# Swaps in a nanobody against phosphoribosyl-AMP cyclohydrolase

The target is phosphoribosyl-AMP cyclohydrolase, an enzyme of histidine biosynthesis. The site combines the N-terminal stretch of the chain shown, a helix with charged and nonpolar side chains, and neighbouring strands and loops.

Target sequence: MIDLDTLKYENGLILAVVQDQKSREVLMCAYMNREALEKTVKTGIAHFWSRSRKQLWKKGETSGHLQKVKEIRIDCDMDSVLLLVEQVGGACHMGYRSCFYRNLKGEVVGEKVFEPKDVY

Starting nanobody: DVQLVESGGGLVQAGGSLRLSCAASGFTLSEYNMYWGRQAPGKGREWVSGIYALFDATAYASSVKGRFTISRDNAKNTLYLQMNNLKPEDTALYYCVKELRPGGYYYYDPEDNVYWGQGTQVTVSS

The predicted pose of the binder on its target:
């Protein structure tokens, strides 16, 4: 049983890596503050902290593309978490399954799974 | 019928320890988010600690972090709060708190739908 208050937050934040629990695809990375992690654990739905908007956000709240968290793993230094999720729709607001949809050459290598205009 | 029966409170000297128990009946305790809350004289209710059903995670108010430990025994359907290094500021009526719905995937936080026990008094003398 893990105590959420023993994790190593840096400036109130911990890095979350989000991975599809079935395909093992990395879907996104985002930051959580203590409140975001607690709401994630309480509701089973991924919540993050937006550094740019300085606010909590529930992943998929607008789109319905929720991330249902099936397992939470903690890295060896206790300063990041891995969220193994069931991803509804796509993780990327641009319509891709994963936010990591481009390579360094700028080529689209990710699967597009919805049109943003149909959701947003 | 849902029942929460708190026990283990009492008078204790500062620096001492107490273990609170909350015997639950009418539901399977491990399926619900469960909390300990307290109310000091003349003050509002304060969340103290929680145990979350989906991931068996625990969390604590900053005022009790490192001194209190929440746990449960699923075979006995009982929630515990081990309180160590007690301070006069910990004097309060302590409540076992149950969310009305089982732990699960909720679009909105069901924060206002809880069931409270009757409480057990903890008094810490200096």
């Amino acid at each position: 049983m893990i105590d959420l208050d023993t994790l190593k937050y840096e400036n109130g934040l911990i890095l979350a890596v989000v991975q599809d629990q079935k395909s093992r695809e990395v879907l996104m990375c985002a930051y959580m503050n203590r409140e975001a992690l607690e709401k994630t654990v309480k509701t089973g739905i991924a919540h993050f902290w937006s550094r740019s908007r300085k606010q909590l956000w529930k992943k998929g709240e607008t789109s319905g593309h929720l991330q249902k968290v099936k397992e939470i793993r903690i890295d060896c230094d206790m300063d990041s978490v891995l969220l193994l999720v069931e991803q509804v729709g796509g993780a990327c607001h641009m319509g891709y399954r994963s936010c990591f949809y481009r390579n360094l050459k700028g080529e689209v290598v990710g699967e597009k799974v919805f049109e943003p205009k149909d959701v947003y | 019928d849902v029942q929460l029966v708190e026990s283990g409170g009492g008078l204790v000297q500062a620096g001492g320890s107490l273990r609170l128990s909350c015997a639950a009946s009418g539901f399977t305790l491990s399926e619900y988010n469960m909390y300990w809350g307290r109310q000091a004289p003349g003050k509002g209710r304060e969340w103290v600690s929680g145990i979350y059903a989906l991931f068996d995670a625990t969390a604590y108010a900053s005022s009790v972090k490192g001194r209190f430990t929440i746990s449960r025994d699923n075979a006995k359907n009982t929630l515990y709060l081990q309180m160590n290094n007690l301070k006069p500021e910990d004097t309060a009526l302590y409540y076992c708190v149950k969310e009305l719905r089982p732990g699960g995937y909720y679009y909105y936080d069901p924060e206002d739908n809880v069931y409270w026990g009757q409480g057990t008094q903890v008094t810490v003398s200096s």

Structures and binding changes alike come from computation, with nothing measured at the bench. Numbering is sequential along each chain and follows no antibody scheme. Each round swaps binder residues in the incumbent, the best design so far.

1. What follows from Tyr52 to Thr in CDR2, with Tyr105 to Val and Tyr108 to Asn in CDR3? Predicted affinity is much lower, and no reliable pose emerges. Tyr52 hydrogen-bonds to the target's Glu38 and lies against Val41 and Lys42, while Tyr105 covers target Gly44, Ile45, Lys68 and Val69. Tyr108 only grazes the target, so losing the other rings is the likelier cause.

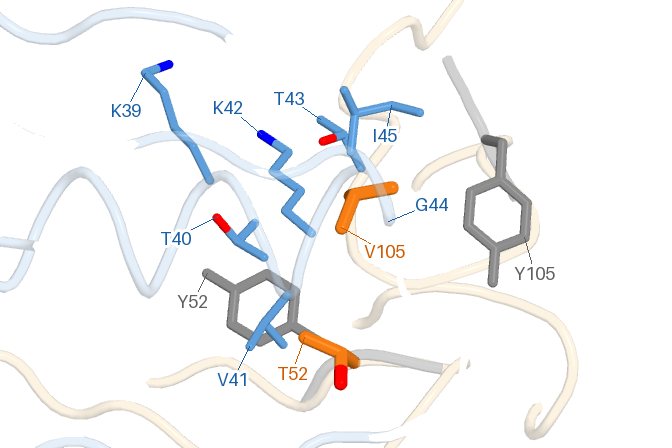
Tyr105 to Val and Tyr52 to Thr on the incumbent's pose, with old side chains gray, new ones orange and target residues Lys39 to Ile45 blue. In every panel, a dashed line is a polar contact in that particular model; the text counts only contacts that most of the models share.

2. What if the rings stay, with Tyr52 to Phe and Tyr105 to Phe? The variant is less likely to bind, by the model, and its placement is uncertain. Phenylalanine lacks the hydroxyl, which probably costs the hydrogen bonds from Tyr52 to target Glu38 and from Tyr105 to the backbone of target Val69.

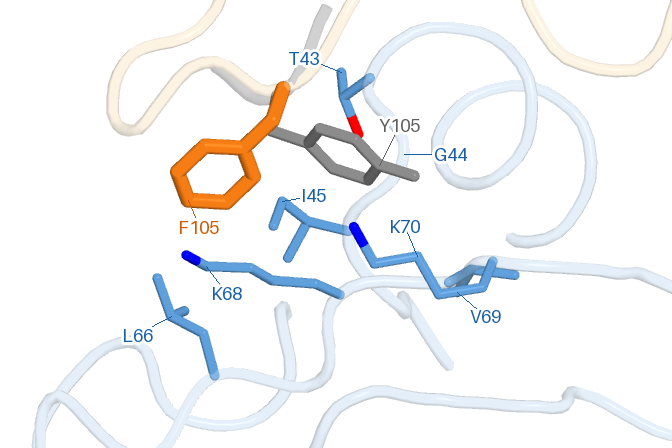
Tyr105 to Phe near target Gly44, Ile45, Lys68 and Val69.

3. How do Tyr52 to His and Ala59 to Trp fare in CDR2? They give much lower predicted affinity and no dependable pose. Histidine may not reach target Glu38 as tyrosine does. Ala59 only brushes target Asp5 and Arg34, but tryptophan could crowd them.

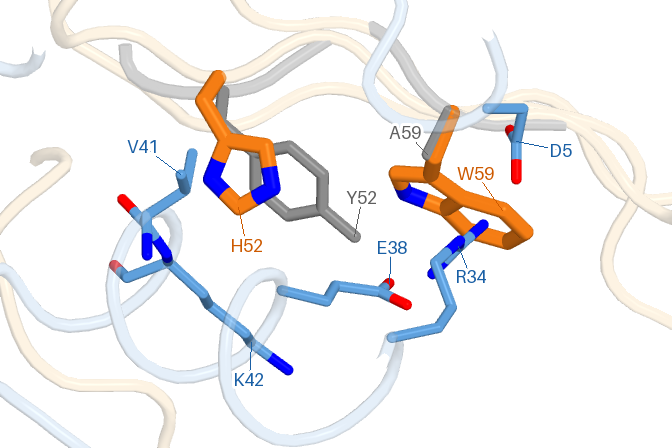
Tyr52 to His and Ala59 to Trp on the incumbent's pose, with target Asp5, Arg34 and Glu38.

4. What comes of Asn33 to Asp in CDR1 and Ala57 to Met in CDR2? Predicted affinity is lower, with the new contacts unresolved. Asn33 hydrogen-bonds to the backbone of target Lys42, and aspartate lacks its donor group. Ala57 sits against target Leu4 and Val41, where methionine may be too long.

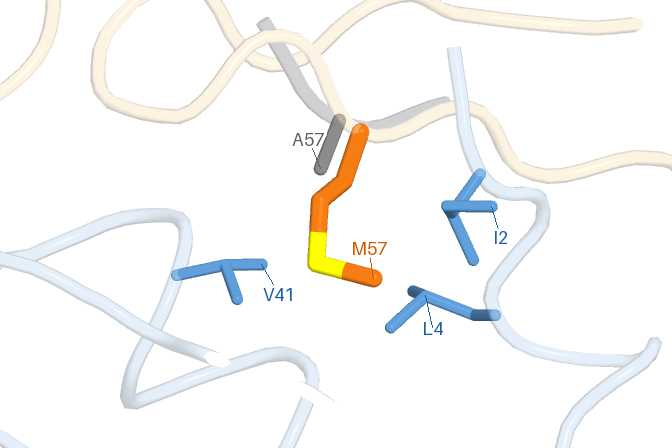
Ala57 to Met beside target Ile2, Leu4 and Val41.

5. Do Tyr52 to Ser and Ala59 to Pro help or hurt? By the model, this variant is far less likely to bind, and it has no settled position. Serine is too small to cover the target helix as tyrosine does, and proline may distort the backbone beside Thr58, which pairs with target Ile2 and Leu4.

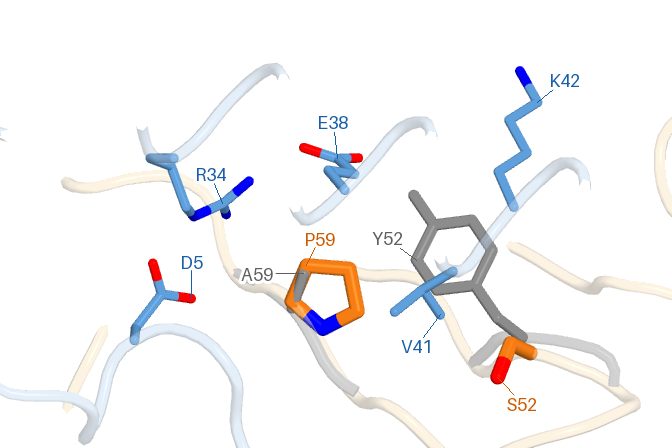
Tyr52 to Ser and Ala59 to Pro on the incumbent's pose, with target Asp5, Glu38 and Val41.

6. What about Tyr52 to Lys, with Glu99 to Asp and Tyr106 to Gly in CDR3? Predicted affinity is far lower, and no trustworthy pose remains. Lysine would bring like charge near target Lys42, while aspartate shortens the side chain that forms a salt bridge with it. Glycine may loosen the backbone that bonds to target Thr43.

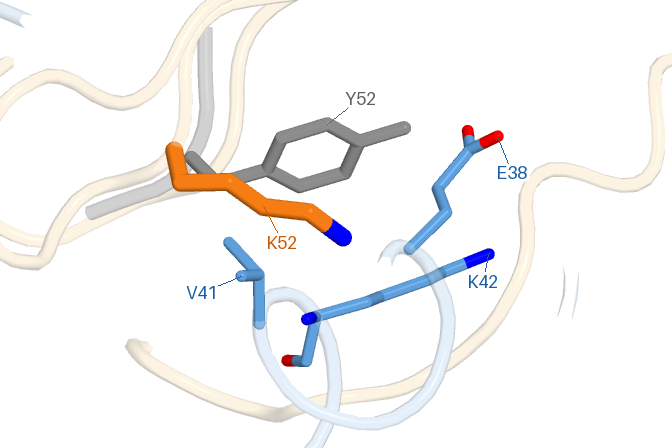
Tyr52 to Lys on the incumbent's pose, with target Glu38, Val41 and Lys42.

7. How does the site respond to Tyr52 to Trp and Tyr105 to Leu? The model finds binding much less likely and cannot place the nanobody reliably. Both replacements offer nonpolar surface, but neither reproduces tyrosine's shape or hydroxyl, suggesting that hydrophobicity alone is insufficient.

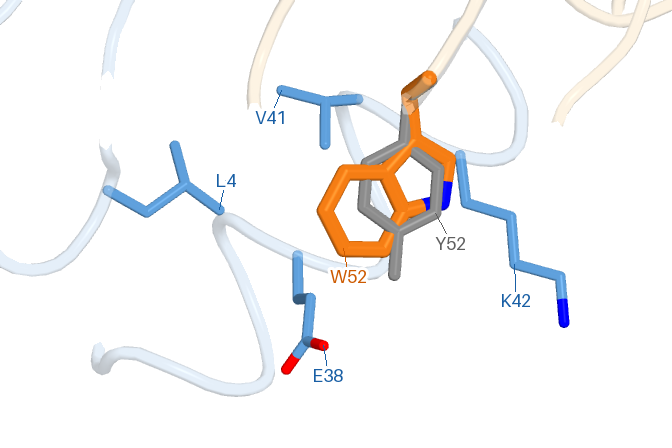
Tyr52 to Trp near target Leu4, Glu38, Val41 and Lys42.

8. What do Leu54 to Lys and Thr58 to Ile do in CDR2? Predicted affinity is much higher, and this variant becomes the incumbent. Ile58 keeps threonine's contact with target Met1 and its backbone bonds to Ile2 and Leu4, and adds packing against Asp3. Position 54 moves from grazing target Val41, Thr43 and Gly44 to grazing Val69 and Lys70. Binder Asp56 gains a backbone bond to target Ile2, while hydrogen bonds to target Asp5 give way to a salt bridge from binder Lys65. Isoleucine favours extended backbones and may steady this pairing, though neither swap is tested alone.

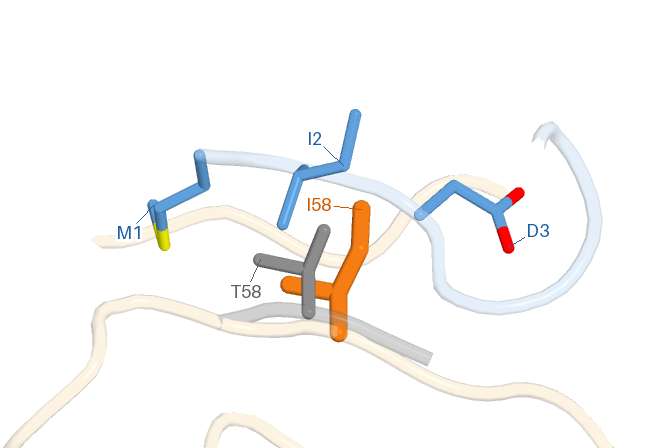
Thr58 to Ile beside target Met1, Ile2 and Asp3.

9. Where do Phe55 to Leu in CDR2 and Tyr106 to Val lead? The result is much lower predicted affinity, without a clear pose. Phe55 rests against target Val41, Val69, Glu71 and Ile72, and in this incumbent Tyr106 covers target Gly44, Lys68 and Val69. The smaller side chains probably fill these surfaces poorly.

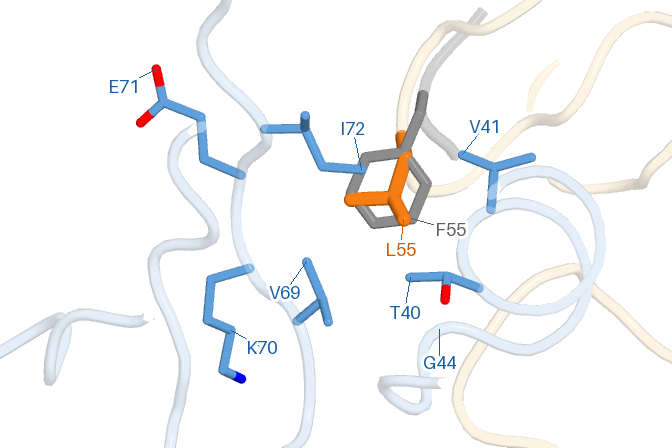
Phe55 to Leu among target Val41, Val69, Glu71 and Ile72.

10. What happens with Tyr106 to Arg and Pro110 to Asp in CDR3? The design is more likely to bind, by the model, and both swaps carry forward. Arg106 keeps the backbone bond to target Thr43 and leans against that residue. Binder Tyr105 takes over packing against target Gly44 and Lys68 and the hydrogen bond to Val69, which may explain the gain. Asp110, like the proline, makes no lasting contact, but could contribute indirectly.

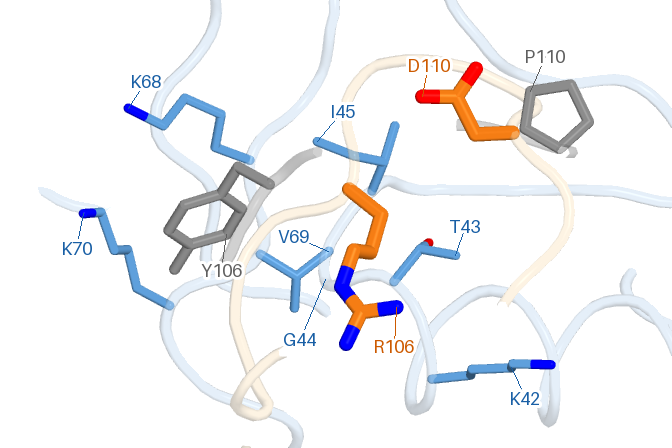
Tyr106 to Arg and Pro110 to Asp, with target Thr43, Gly44, Lys68 and Val69.

11. How do Ala57 to Val and, in CDR3, Arg101 to Glu compare? Predicted affinity is about the same, so the incumbent stays. Valine meets target Leu4 and Val41 as alanine does, and position 101 has no steady contact either way. Elsewhere in CDR3, contacts are both gained and lost.

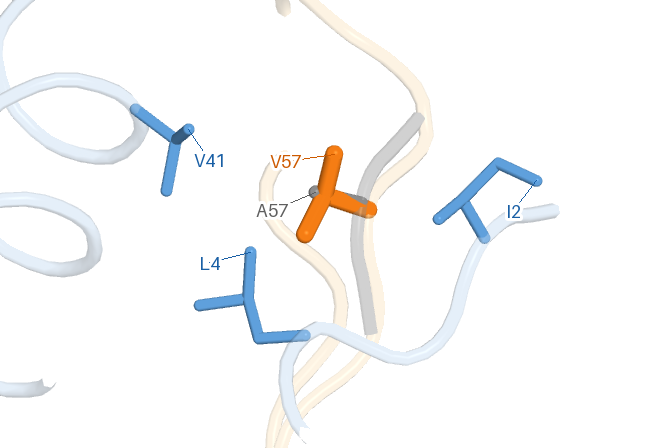
Ala57 to Val beside target Ile2, Leu4 and Val41.

12. And Ala57 to Val with Glu111 to Asp in CDR3? The modelled likelihood of binding is essentially unchanged, and neither swap is kept. Valine again preserves alanine's contacts, and position 111 stays unengaged. Binder Asp112 loses its salt bridge to target Lys42 at no evident net cost.

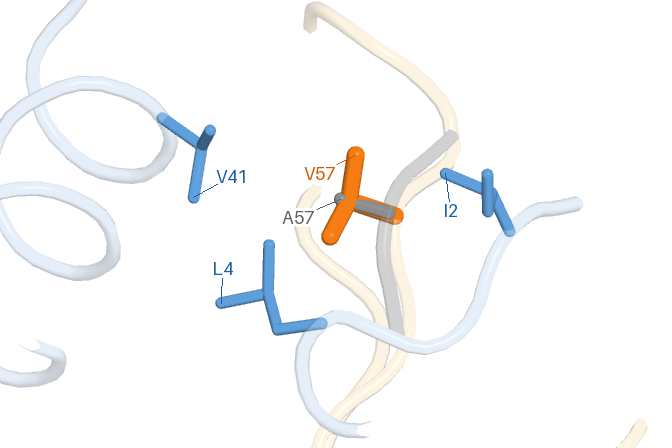
Ala57 to Val, with target Ile2, Leu4 and Val41.

13. What results from Tyr52 to Glu and Phe55 to Ser? Binding is far less likely, by the model, and the pose is undetermined. Both rings that touch target Val41 are gone, and the new glutamate may repel target Glu38.

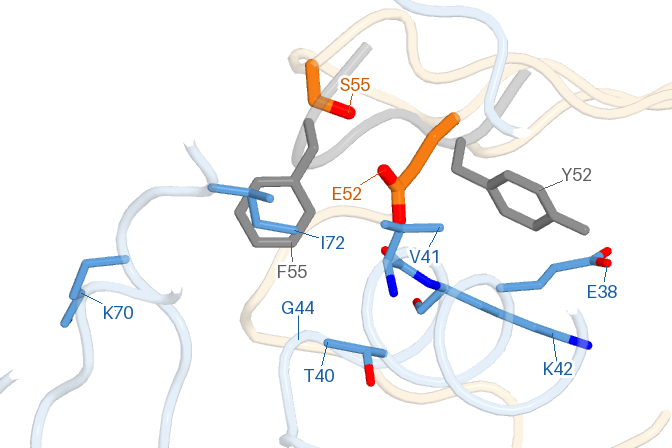
Phe55 to Ser and Tyr52 to Glu on the incumbent's pose, with target Glu38, Val41 and Ile72.

14. How does CDR3 take Glu99 to Asp, Arg106 to Asp and Asp112 to Glu? Predicted affinity is lower. Positions 99 and 112 keep their charge but lose their salt bridges to target Lys42, suggesting that side-chain length matters. Asp106 holds the backbone bond to target Thr43 but loses arginine's packing there.

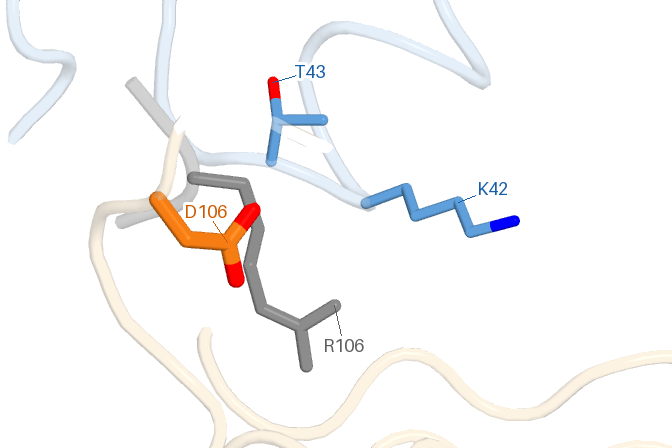
Arg106 to Asp beside target Lys42 and Thr43.

15. What of Gly103 to Ala, Tyr108 to Ser and Glu111 to Asp, all in CDR3? Predicted affinity is higher, making this the new incumbent. The contacts do not explain why. Positions 103 and 111 have no steady partner, Ser108 brushes target Lys58 as tyrosine does, and binder Tyr107 even loses contact with target Lys68.

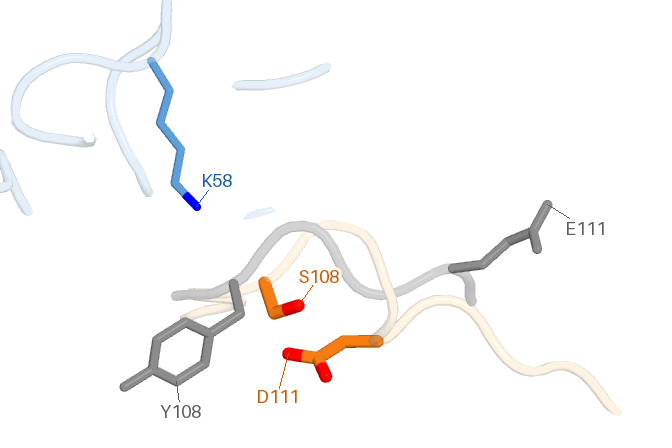
Tyr108 to Ser and Glu111 to Asp, with target Lys58.

16. What is the effect of Tyr52 to Val, Ala57 to Pro and, in CDR3, Tyr107 to Trp? This round gives much lower predicted affinity and no reliable placement. Valine removes the ring and hydroxyl facing the target helix, and proline may bend CDR2. Tyr107 lies against target Ile45 and Leu66, where tryptophan might fit poorly.

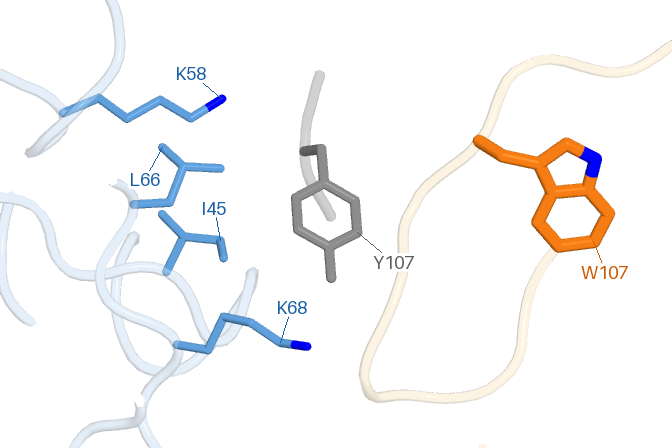
Tyr107 to Trp on the incumbent's pose, with target Ile45, Lys58, Leu66 and Lys68.

The best design comes from round 15 and also carries the swaps of rounds 8 and 10. Its predicted affinity is much higher than the starting nanobody's, and its interface is modelled with confidence.

Final nanobody: DVQLVESGGGLVQAGGSLRLSCAASGFTLSEYNMYWGRQAPGKGREWVSGIYAKFDAIAYASSVKGRFTISRDNAKNTLYLQMNNLKPEDTALYYCVKELRPAGYRYSDDDDNVYWGQGTQVTVSS

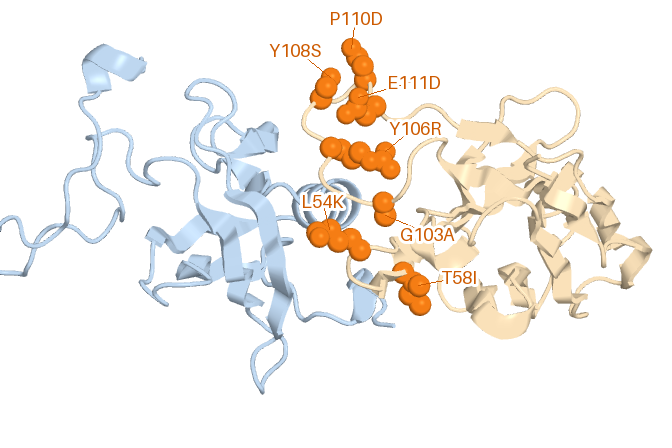
The final complex, with the target pale blue, the binder pale orange and side chains that differ from the start as orange spheres.

The predictions favour an aromatic core on the binder: Tyr52 against target Glu38, Val41 and Lys42, Phe55 against target Val41, Val69 and Ile72, and Tyr105 and Tyr107 around target Ile45. They also favour a CDR2 backbone paired with the target's N-terminal stretch, with Ile58 accompanied by Lys54 and a compact alanine or valine at 57. Around the target helix, the preferred design has Asn33 bonding to the backbone, Arg106 against target Thr43, and acidic Asp109 and Asp112 meeting target Lys39 and Lys42, respectively.

The predictions argue against shrinking the core rings, removing their hydroxyls, placing proline beside position 58, or resizing the acids near target Lys42. Every variant lacking Tyr52 has lower predicted affinity, although this warning, like the others, rests on swaps made in combination.